Editing a minibinder against a Geobacillus OmpR/PhoB-type protein

The target is an OmpR/PhoB-type domain-containing protein from Geobacillus, and the sequence used here may be one domain of it.

Target sequence: MVFRDKLAEEDETYVILDMRRGQAVFHGPHDSVGLPRRLVKLLRYLLENAPKVKRYDAIIANVWGDEEAVRNENVKKMINKLRKKLEQCFSEPTDQIIVNVRGEGYLWNCKIPYRIIVCLDEYEYFI

Its binding site combines hydrophobic side chains from several strands, a helical stretch rich in arginine and lysine, and nearby loops. The binder is a 70-residue minibinder with two helices joined by a long loop.

Starting binder: RFSPRYEFPSPEAFEAARNELRNEFWDFYFAAGAAAGGDDEDGDPRPFTEAEMQEFTNIARRILRKYEAQ

Structure prediction before any mutation:
């Protein structure tokens, strides 16, 4: 039995993380924004685990790795940077997209699925 | 979505290929950033070099061929 993916035949809306040259551009429903690498680490971690709450210690491990002296306040600051970067991309306030669960951490609260655009063999792929 | 030249035996095979590609891409992206000295962790990242683009293309082809219909 053989299945084929139908190019451009499904009318689905995605948020897009455009990585075609290794430079991240996030395309939301209303606008686009470039992201620095640490914000990309944070964003993809939340996206990959949505809608699960990611606890502060898990975020620290994933975004900062084994860097010393990283505390919850560093997470809060980075989340606020990401929220601000994404403000133009959504009609909703971004604290409703990246939601704080008090005492625990953060989650990505958006039903729109995400895809990554990469270039392979001069073609664009959504992964 | 993949090039028309790749056919998959099931939706499950297609999703497995996508998930593996996504995981490999992230590993590649952050490894490439580390190779650049990590100096743009808080700044704008540099573009992939042509060699890096080719390396990921080769990895992706291997993954897609693993899952494609024979």
């Amino acid at each position: 039995m053989v299945f084929r993916d139908k190019l451009a035949e499904e009318d689905e809306t995605y948020v897009i993380l455009d990585m075609r040259r290794g430079q991240a551009v996030f395309h939301g429903p209303h606008d686009s924004v470039g992201l620095p690498r640490r914000l990309v680490k944070l964003l993809r971690y939340l996206l990959e685990n949505a809608p699960k709450v990611k606890r502060y210690d898990a975020i620290i491990a994933n975004v900062w790795g084994d860097e010393e002296a990283v505390r919850n306040e560093n997470v809060k600051k980075m989340i606020n940077k990401l929220r601000k970067k994404l403000e133009q991309c959504f009609s909703e306030p971004t604290d409703q997209i990246i939601v704080n669960v008090r005492g625990e951490g953060y989650l990505w609260n958006c039903k729109i699925p995400y895809r990554i655009i990469v270039c392979l063999d001069e073609y664009e792929y959504f992964i | 979505r993949f090039s028309p030249r790749y056919e998959f035996p099931s939706p499950e095979a297609f999703e497995a290929a996508r998930n593996e590609l996504r995981n490999e891409f992230w590993d590649f992206y952050f490894a490439a950033g580390a190779a650049a000295g990590g100096d743009d962790e808080d700044g704008d990242p540099r573009p992939f070099t042509e060699a890096e683009m080719q390396e990921f293309t080769n990895i992706a082809r291997r993954i897609l061929r693993k899952y494609e219909a024979q």

All structures and binding changes described here are computed, not measured. Each mutant is made from and compared with the parent sequence, meaning the best design so far, and every edit is in the binder.

In which direction is R61K predicted to shift affinity? Binder Arg61, in the second helix, rests against target Asp121 and forms a salt bridge with it.

Prediction: Neither direction; affinity is likely about the same, and the parent sequence stays. Lysine keeps the salt bridge with less packing, which suggests that either positive side chain serves here.

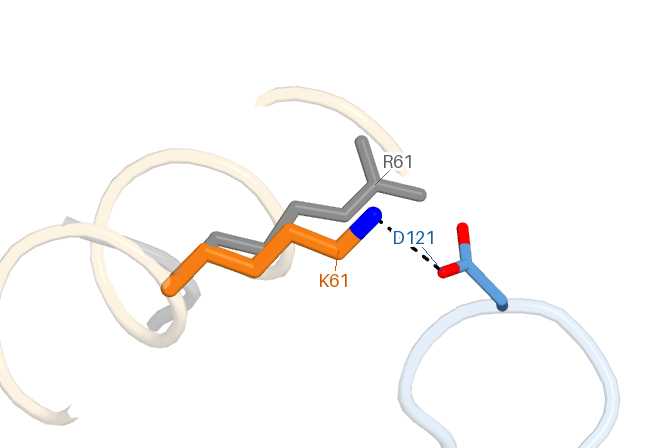
R61K beside target Asp121, with the old side chain in gray, the new one in orange and the target in blue. In every panel, a dashed line is a polar contact in that particular model; the description keeps to bonds found in a majority of the models.

Does P11L affect modelled binding? Binder Pro11, in the first helix, lies against target Phe3.

Prediction: It doesn't appear to, and the edit is not kept. Leucine leaves target Phe3 and only grazes Met1, so the proline's contact probably contributes little.

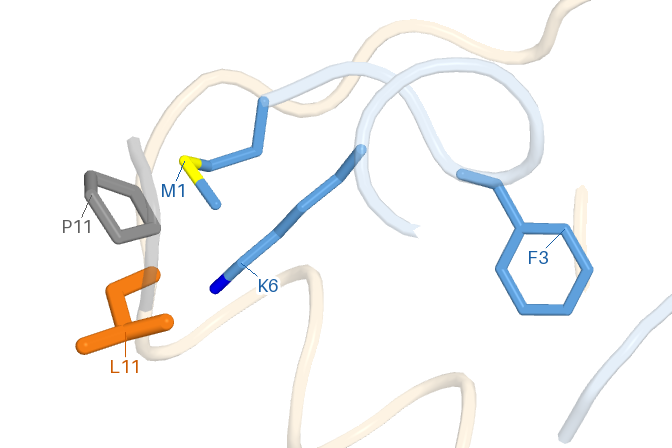
P11L with target Met1, Phe3 and Lys6.

Is the Y29L mutant predicted to gain or lose affinity? Binder Tyr29, in the first helix, touches target Met19, Gly22, Arg37 and Val40.

Prediction: It is likely to lose affinity, so tyrosine stays. Of those partners, leucine reaches only Met19. It is hydrophobic, but apparently too small to cover the patch that the aromatic ring spans.

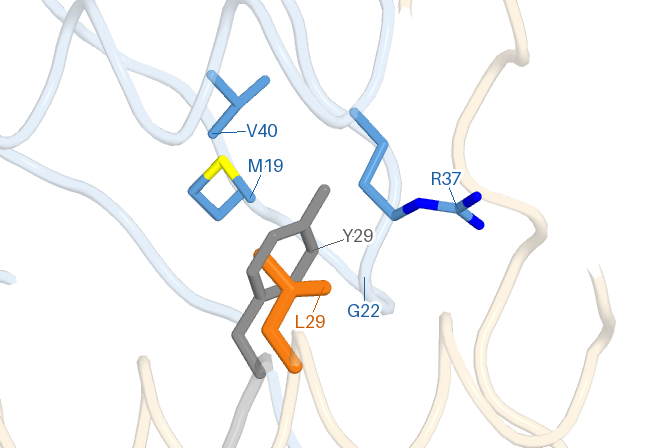
Y29L with target Met19, Gly22, Arg37 and Val40.

Is T57V expected to enhance or reduce affinity? Binder Thr57, in the second helix, sits against target Asp121.

Prediction: It is expected to reduce affinity and is set aside. Valine contacts target Leu120 instead, while binder Trp26 loses target Met19 and binder Tyr29 loses target Gly22. Replacing a hydroxyl with a methyl may favor the nonpolar neighbor and shift how the binder sits.

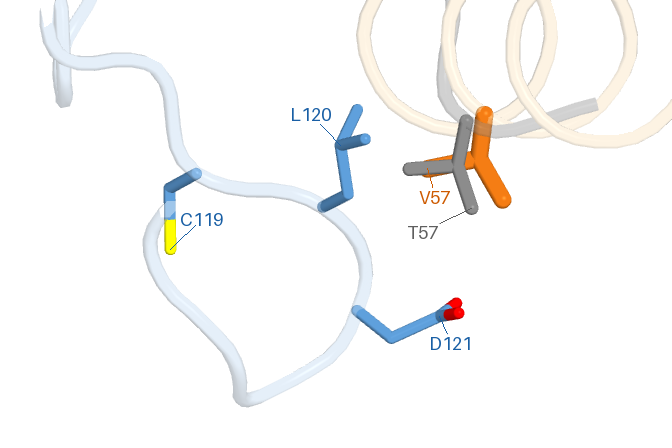
T57V with target Cys119, Leu120 and Asp121.

Does F48Q tend to improve or spoil predicted binding? Binder Phe48, in the long loop, lies over target Arg21 and Gly22 and shares a backbone-to-backbone hydrogen bond with that arginine.

Prediction: It tends to spoil it, and the parent sequence stands. Glutamine finds no lasting contact, and neighboring binder Pro47 comes away from target Gln23. The ring probably holds this part of the loop where its backbone can pair with the target.

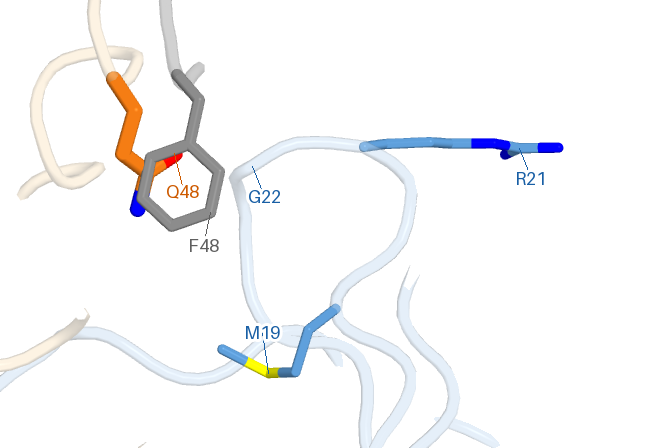
F48Q with target Met19, Arg21 and Gly22.

Which way does F48V move computed affinity? It replaces the same loop phenylalanine, over target Arg21 and Gly22, with a small branched side chain.

Prediction: Downward; affinity likely drops, so phenylalanine remains. Valine only brushes target Gly22, and the backbone hydrogen bond is gone. Together with the glutamine result, this suggests that the position needs a broad nonpolar surface.

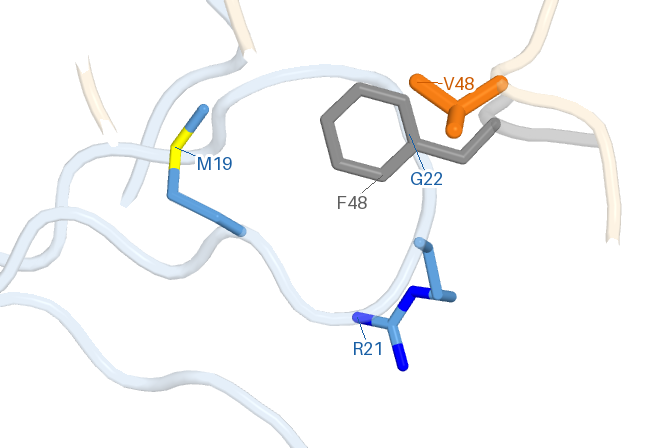
F48V with target Met19, Arg21 and Gly22.

Does L64F change how well the binder is predicted to bind? Binder Leu64, in the second helix, has no consistent contact with the target.

Prediction: It seems to: binding improves, and L64F enters the parent sequence. Phenylalanine meets target Leu120 and Tyr125, so the larger ring plausibly reaches a hydrophobic patch that leucine cannot. Among other shifts, binder Arg1 gains a backbone hydrogen bond with target Glu124.

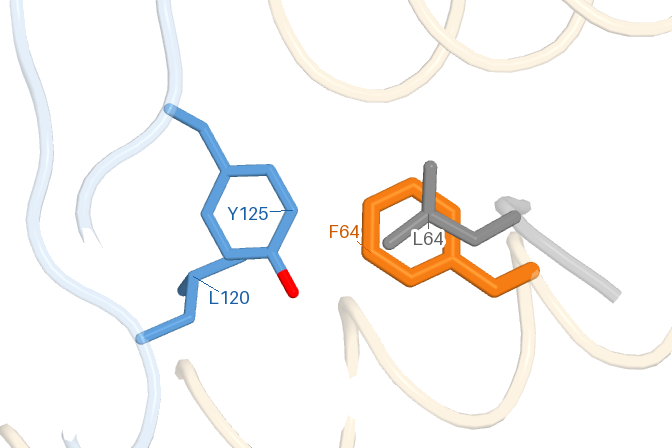
L64F with target Leu120 and Tyr125.

Should the P47R mutant be expected to gain or lose affinity? Binder Pro47, in the long loop, leans on target Gln23.

Prediction: It is likely to gain affinity, and P47R joins L64F in the parent sequence. Arginine keeps the Gln23 contact but sits near target Arg21, a like charge, so its own contacts do not explain the gain. Removing proline may let the loop settle differently, since binder Gly33 and Asp40 both gain backbone hydrogen bonds to target Arg37.

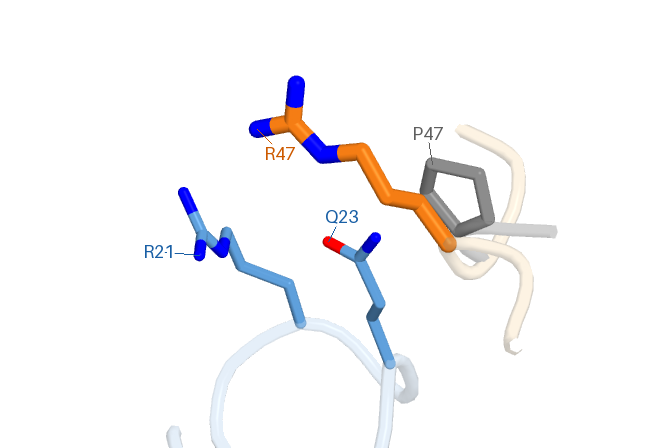
P47R with target Arg21 and Gln23.

Is W26F expected to be affinity-enhancing or affinity-reducing? Binder Trp26, in the first helix, nestles among target Met19, Val40, Arg44 and Ile116 and hydrogen-bonds to Glu48.

Prediction: It is expected to be reducing, so tryptophan stays. Phenylalanine retains much of the packing but loses target Val40 and the bond to Glu48. Tryptophan probably suits this spot because it offers both a larger ring and an NH donor.

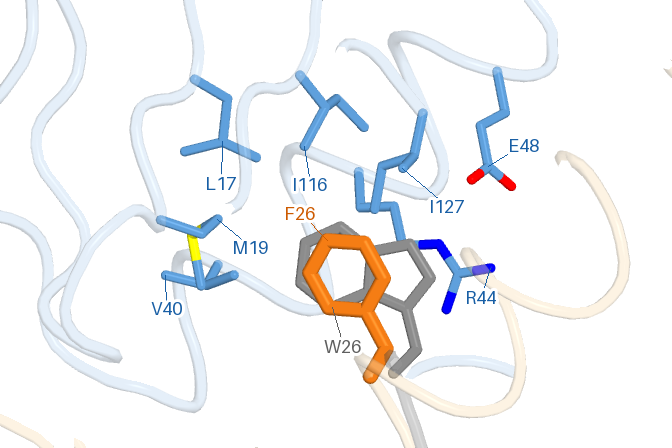
W26F with target residues including Met19, Val40, Arg44, Glu48 and Ile116.

Would Y29D improve or spoil modelled binding? In the current parent sequence, binder Tyr29 reaches from the first helix to target Met19, Arg37 and Val40.

Prediction: It tends to spoil it severely and is discarded. Aspartate forms a salt bridge with target Arg37 but gives up Met19 and Val40. As with leucine, lost coverage is the likely cause, and a charge beside nonpolar residues may add to the cost.

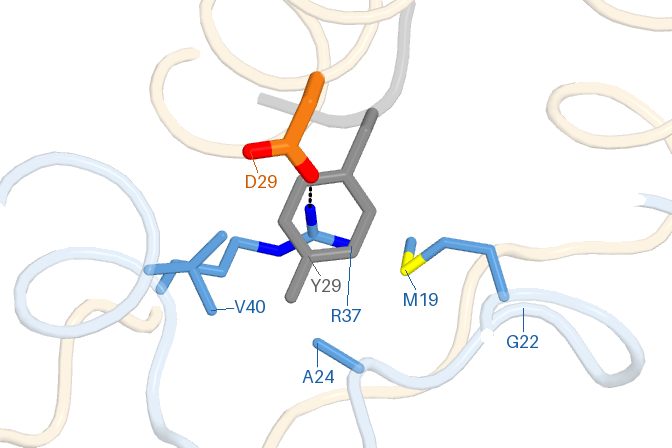
Y29D with target Met19, Gly22, Ala24, Arg37 and Val40.

In which direction does G38E shift predicted affinity? Binder Gly38, in the long loop, makes only glancing contact with target Arg37.

Prediction: Neither direction; affinity likely holds, and the parent sequence is unchanged. Glutamate lies along target Arg37 and forms a salt bridge with it. The cost of taking charged groups out of water, or contacts lost elsewhere, may cancel the benefit.

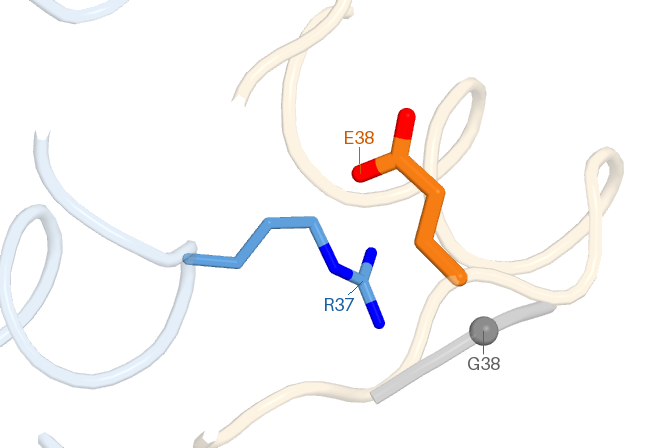
G38E with target Arg37.

Does F30W affect computed binding? Binder Phe30, in the first helix, contacts target Arg37, Val40 and Lys41.

Prediction: It seems to: binding weakens, so phenylalanine is retained. Tryptophan touches the same residues, leaving no clear local explanation. Its bulk may nudge the whole binder, whose N-terminal segment loses backbone hydrogen bonds to target Arg4 and Glu124.

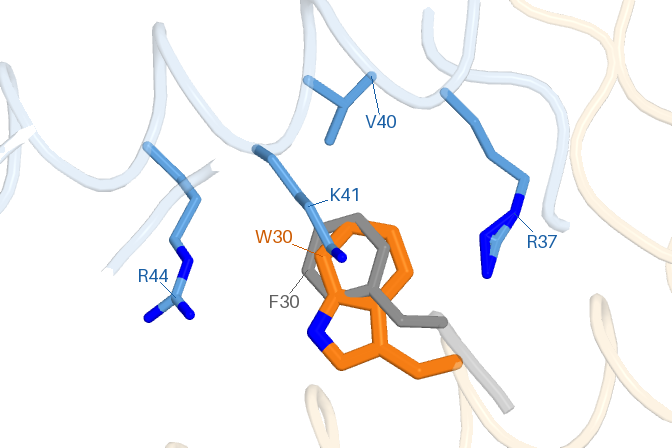
F30W with target Arg37, Val40, Lys41 and Arg44.

Is the G33Q mutant predicted to gain or lose affinity? Binder Gly33, in the first helix, hydrogen-bonds through its backbone to target Arg37.

Prediction: Likely neither; affinity probably holds, and the edit is not carried forward. Glutamine keeps that bond and adds packing against the arginine, while binder Tyr29 loses its contact there. The new side chain may simply trade one contact for another.

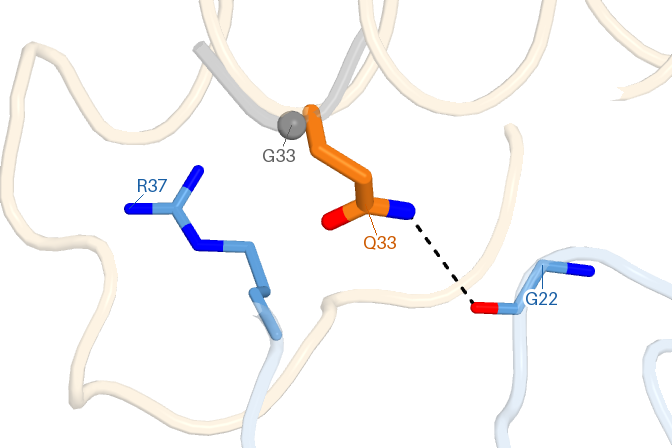
G33Q with target Gly22 and Arg37.

Is P9I expected to raise or lower affinity? Binder Pro9, in the loop before the first helix, just skims target Met1.

Prediction: It is expected to lower it, so proline stays. Isoleucine has no stable partner, and binder Pro4 and Asp40 lose their backbone hydrogen bonds to the target. With so little direct contact to lose, the proline more likely matters for shaping the chain.

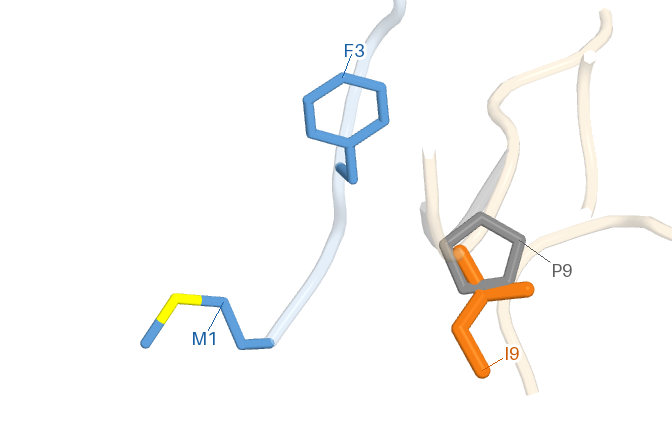
P9I with target Met1 and Phe3.

Does D40K tend to help or harm predicted binding? Binder Asp40, in the long loop, fits against target Arg37 and Arg38, pairs with both through backbone hydrogen bonds, and forms a salt bridge with Arg38.

Prediction: It tends to harm it, and aspartate is kept. Lysine holds none of these contacts. A positive charge facing the arginines probably pushes this part of the loop away, taking the backbone bonds with it.

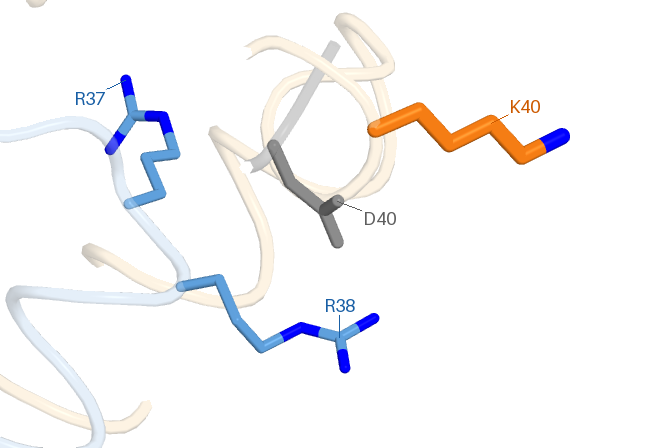
D40K with target Arg37 and Arg38.

Which way is P45F predicted to move affinity? Binder Pro45, in the long loop, rests on target Gln23, Gly34 and Leu35.

Prediction: Downward; affinity likely drops, and the parent sequence stands. Phenylalanine covers target Gly34, Leu35 and Pro36, and its backbone bonds to Gln23. However, binder Gly33 and Asp40 lose backbone bonds to target Arg37, suggesting that the edit disturbs a useful loop shape.

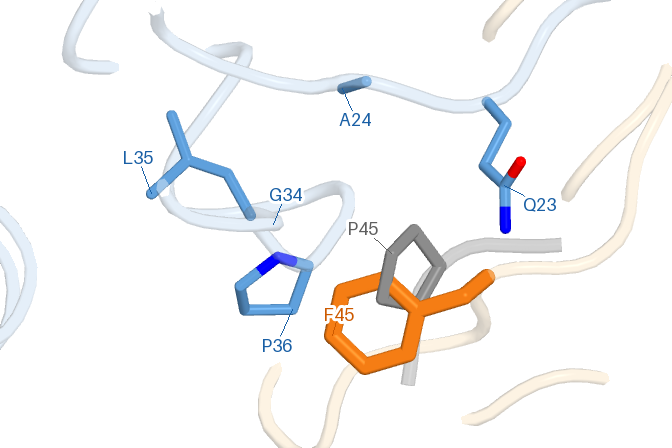
P45F with target Gln23, Ala24, Gly34, Leu35 and Pro36.

Does P4S alter modelled binding? Binder Pro4, in the N-terminal loop, makes a backbone hydrogen bond to target Arg4.

Prediction: It seems to: binding weakens sharply, and the edit is dropped. Serine makes no lasting contact, binder Arg1 loses target Glu124, and binder Ser3 loses target Tyr123. The Arg4 bond also disappears in the neutral G38E and G33Q mutants, so a wider loosening of this segment is a likelier cause than that bond alone.

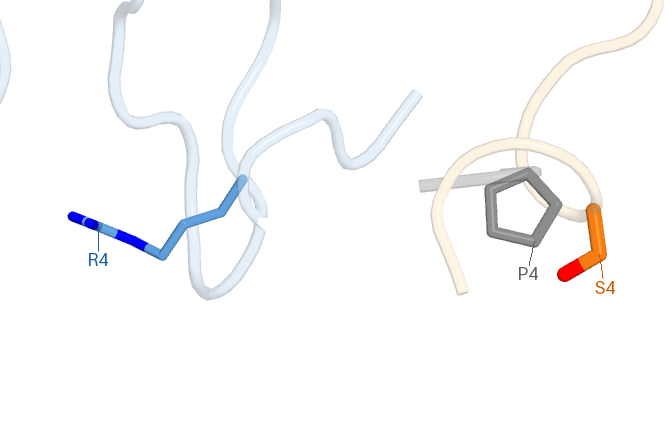
P4S with target Arg4.

Is the R46N mutant expected to gain or lose affinity? Binder Arg46, in the long loop, lightly contacts target Gly22 and Gln23.

Prediction: It is likely to lose affinity, so arginine stays. Asparagine grazes the same residues and target Arg37, which does not explain the drop. The effect may be indirect, since binder Arg1, Pro4 and Gly33 all lose backbone hydrogen bonds to the target.

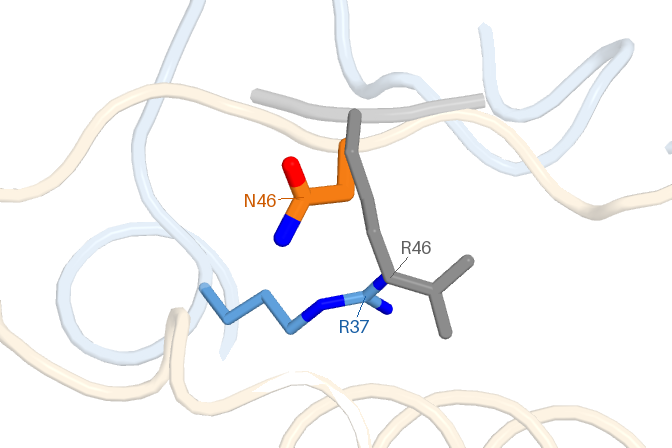
R46N with target Arg37.

The best design overall is L64F+P47R, which is predicted to bind far better than the starting binder and has a confidently modelled interface.

Final binder: RFSPRYEFPSPEAFEAARNELRNEFWDFYFAAGAAAGGDDEDGDPRRFTEAEMQEFTNIARRIFRKYEAQ

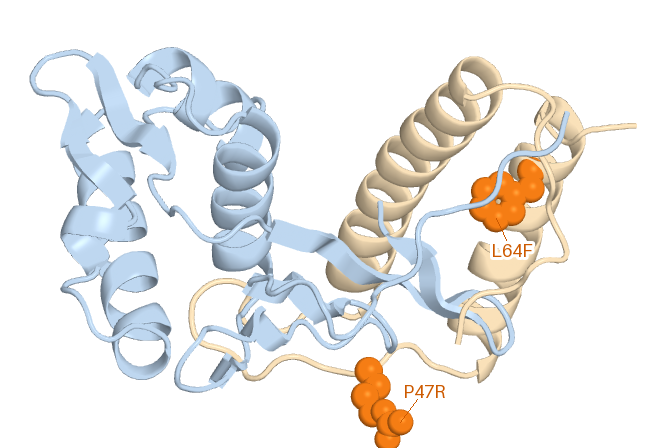
The final complex, with the target in pale blue, the binder in pale orange and the side chains changed by L64F+P47R as orange spheres.

Against this target, the predictions favor aromatic side chains fitted to particular patches. In the binder's first helix, Trp26 supplies a broad ring and a donor for target Glu48, Tyr29 spans target Met19, Arg37 and Val40, and Phe30 fares better than a bulkier tryptophan. In the second helix, Phe64 reaches target Leu120 and Tyr125, position 57 prefers threonine to valine, and either arginine or lysine at 61 pairs with target Asp121.

In the binder's long loop, they favor Phe48 over target Arg21 and Gly22, acidic Asp40 facing target Arg37 and Arg38, and arginine in place of proline at 47. Binder prolines 4, 9 and 45 appear worth keeping, probably for the shape they impose, and Arg46 is preferred to asparagine despite its slight contact. The predictions argue against shrinking the aromatic anchors, putting a negative charge at binder position 29 or reversing the charge at 40, and they show no benefit from extra side-chain contact with target Arg37 at binder positions 33 and 38.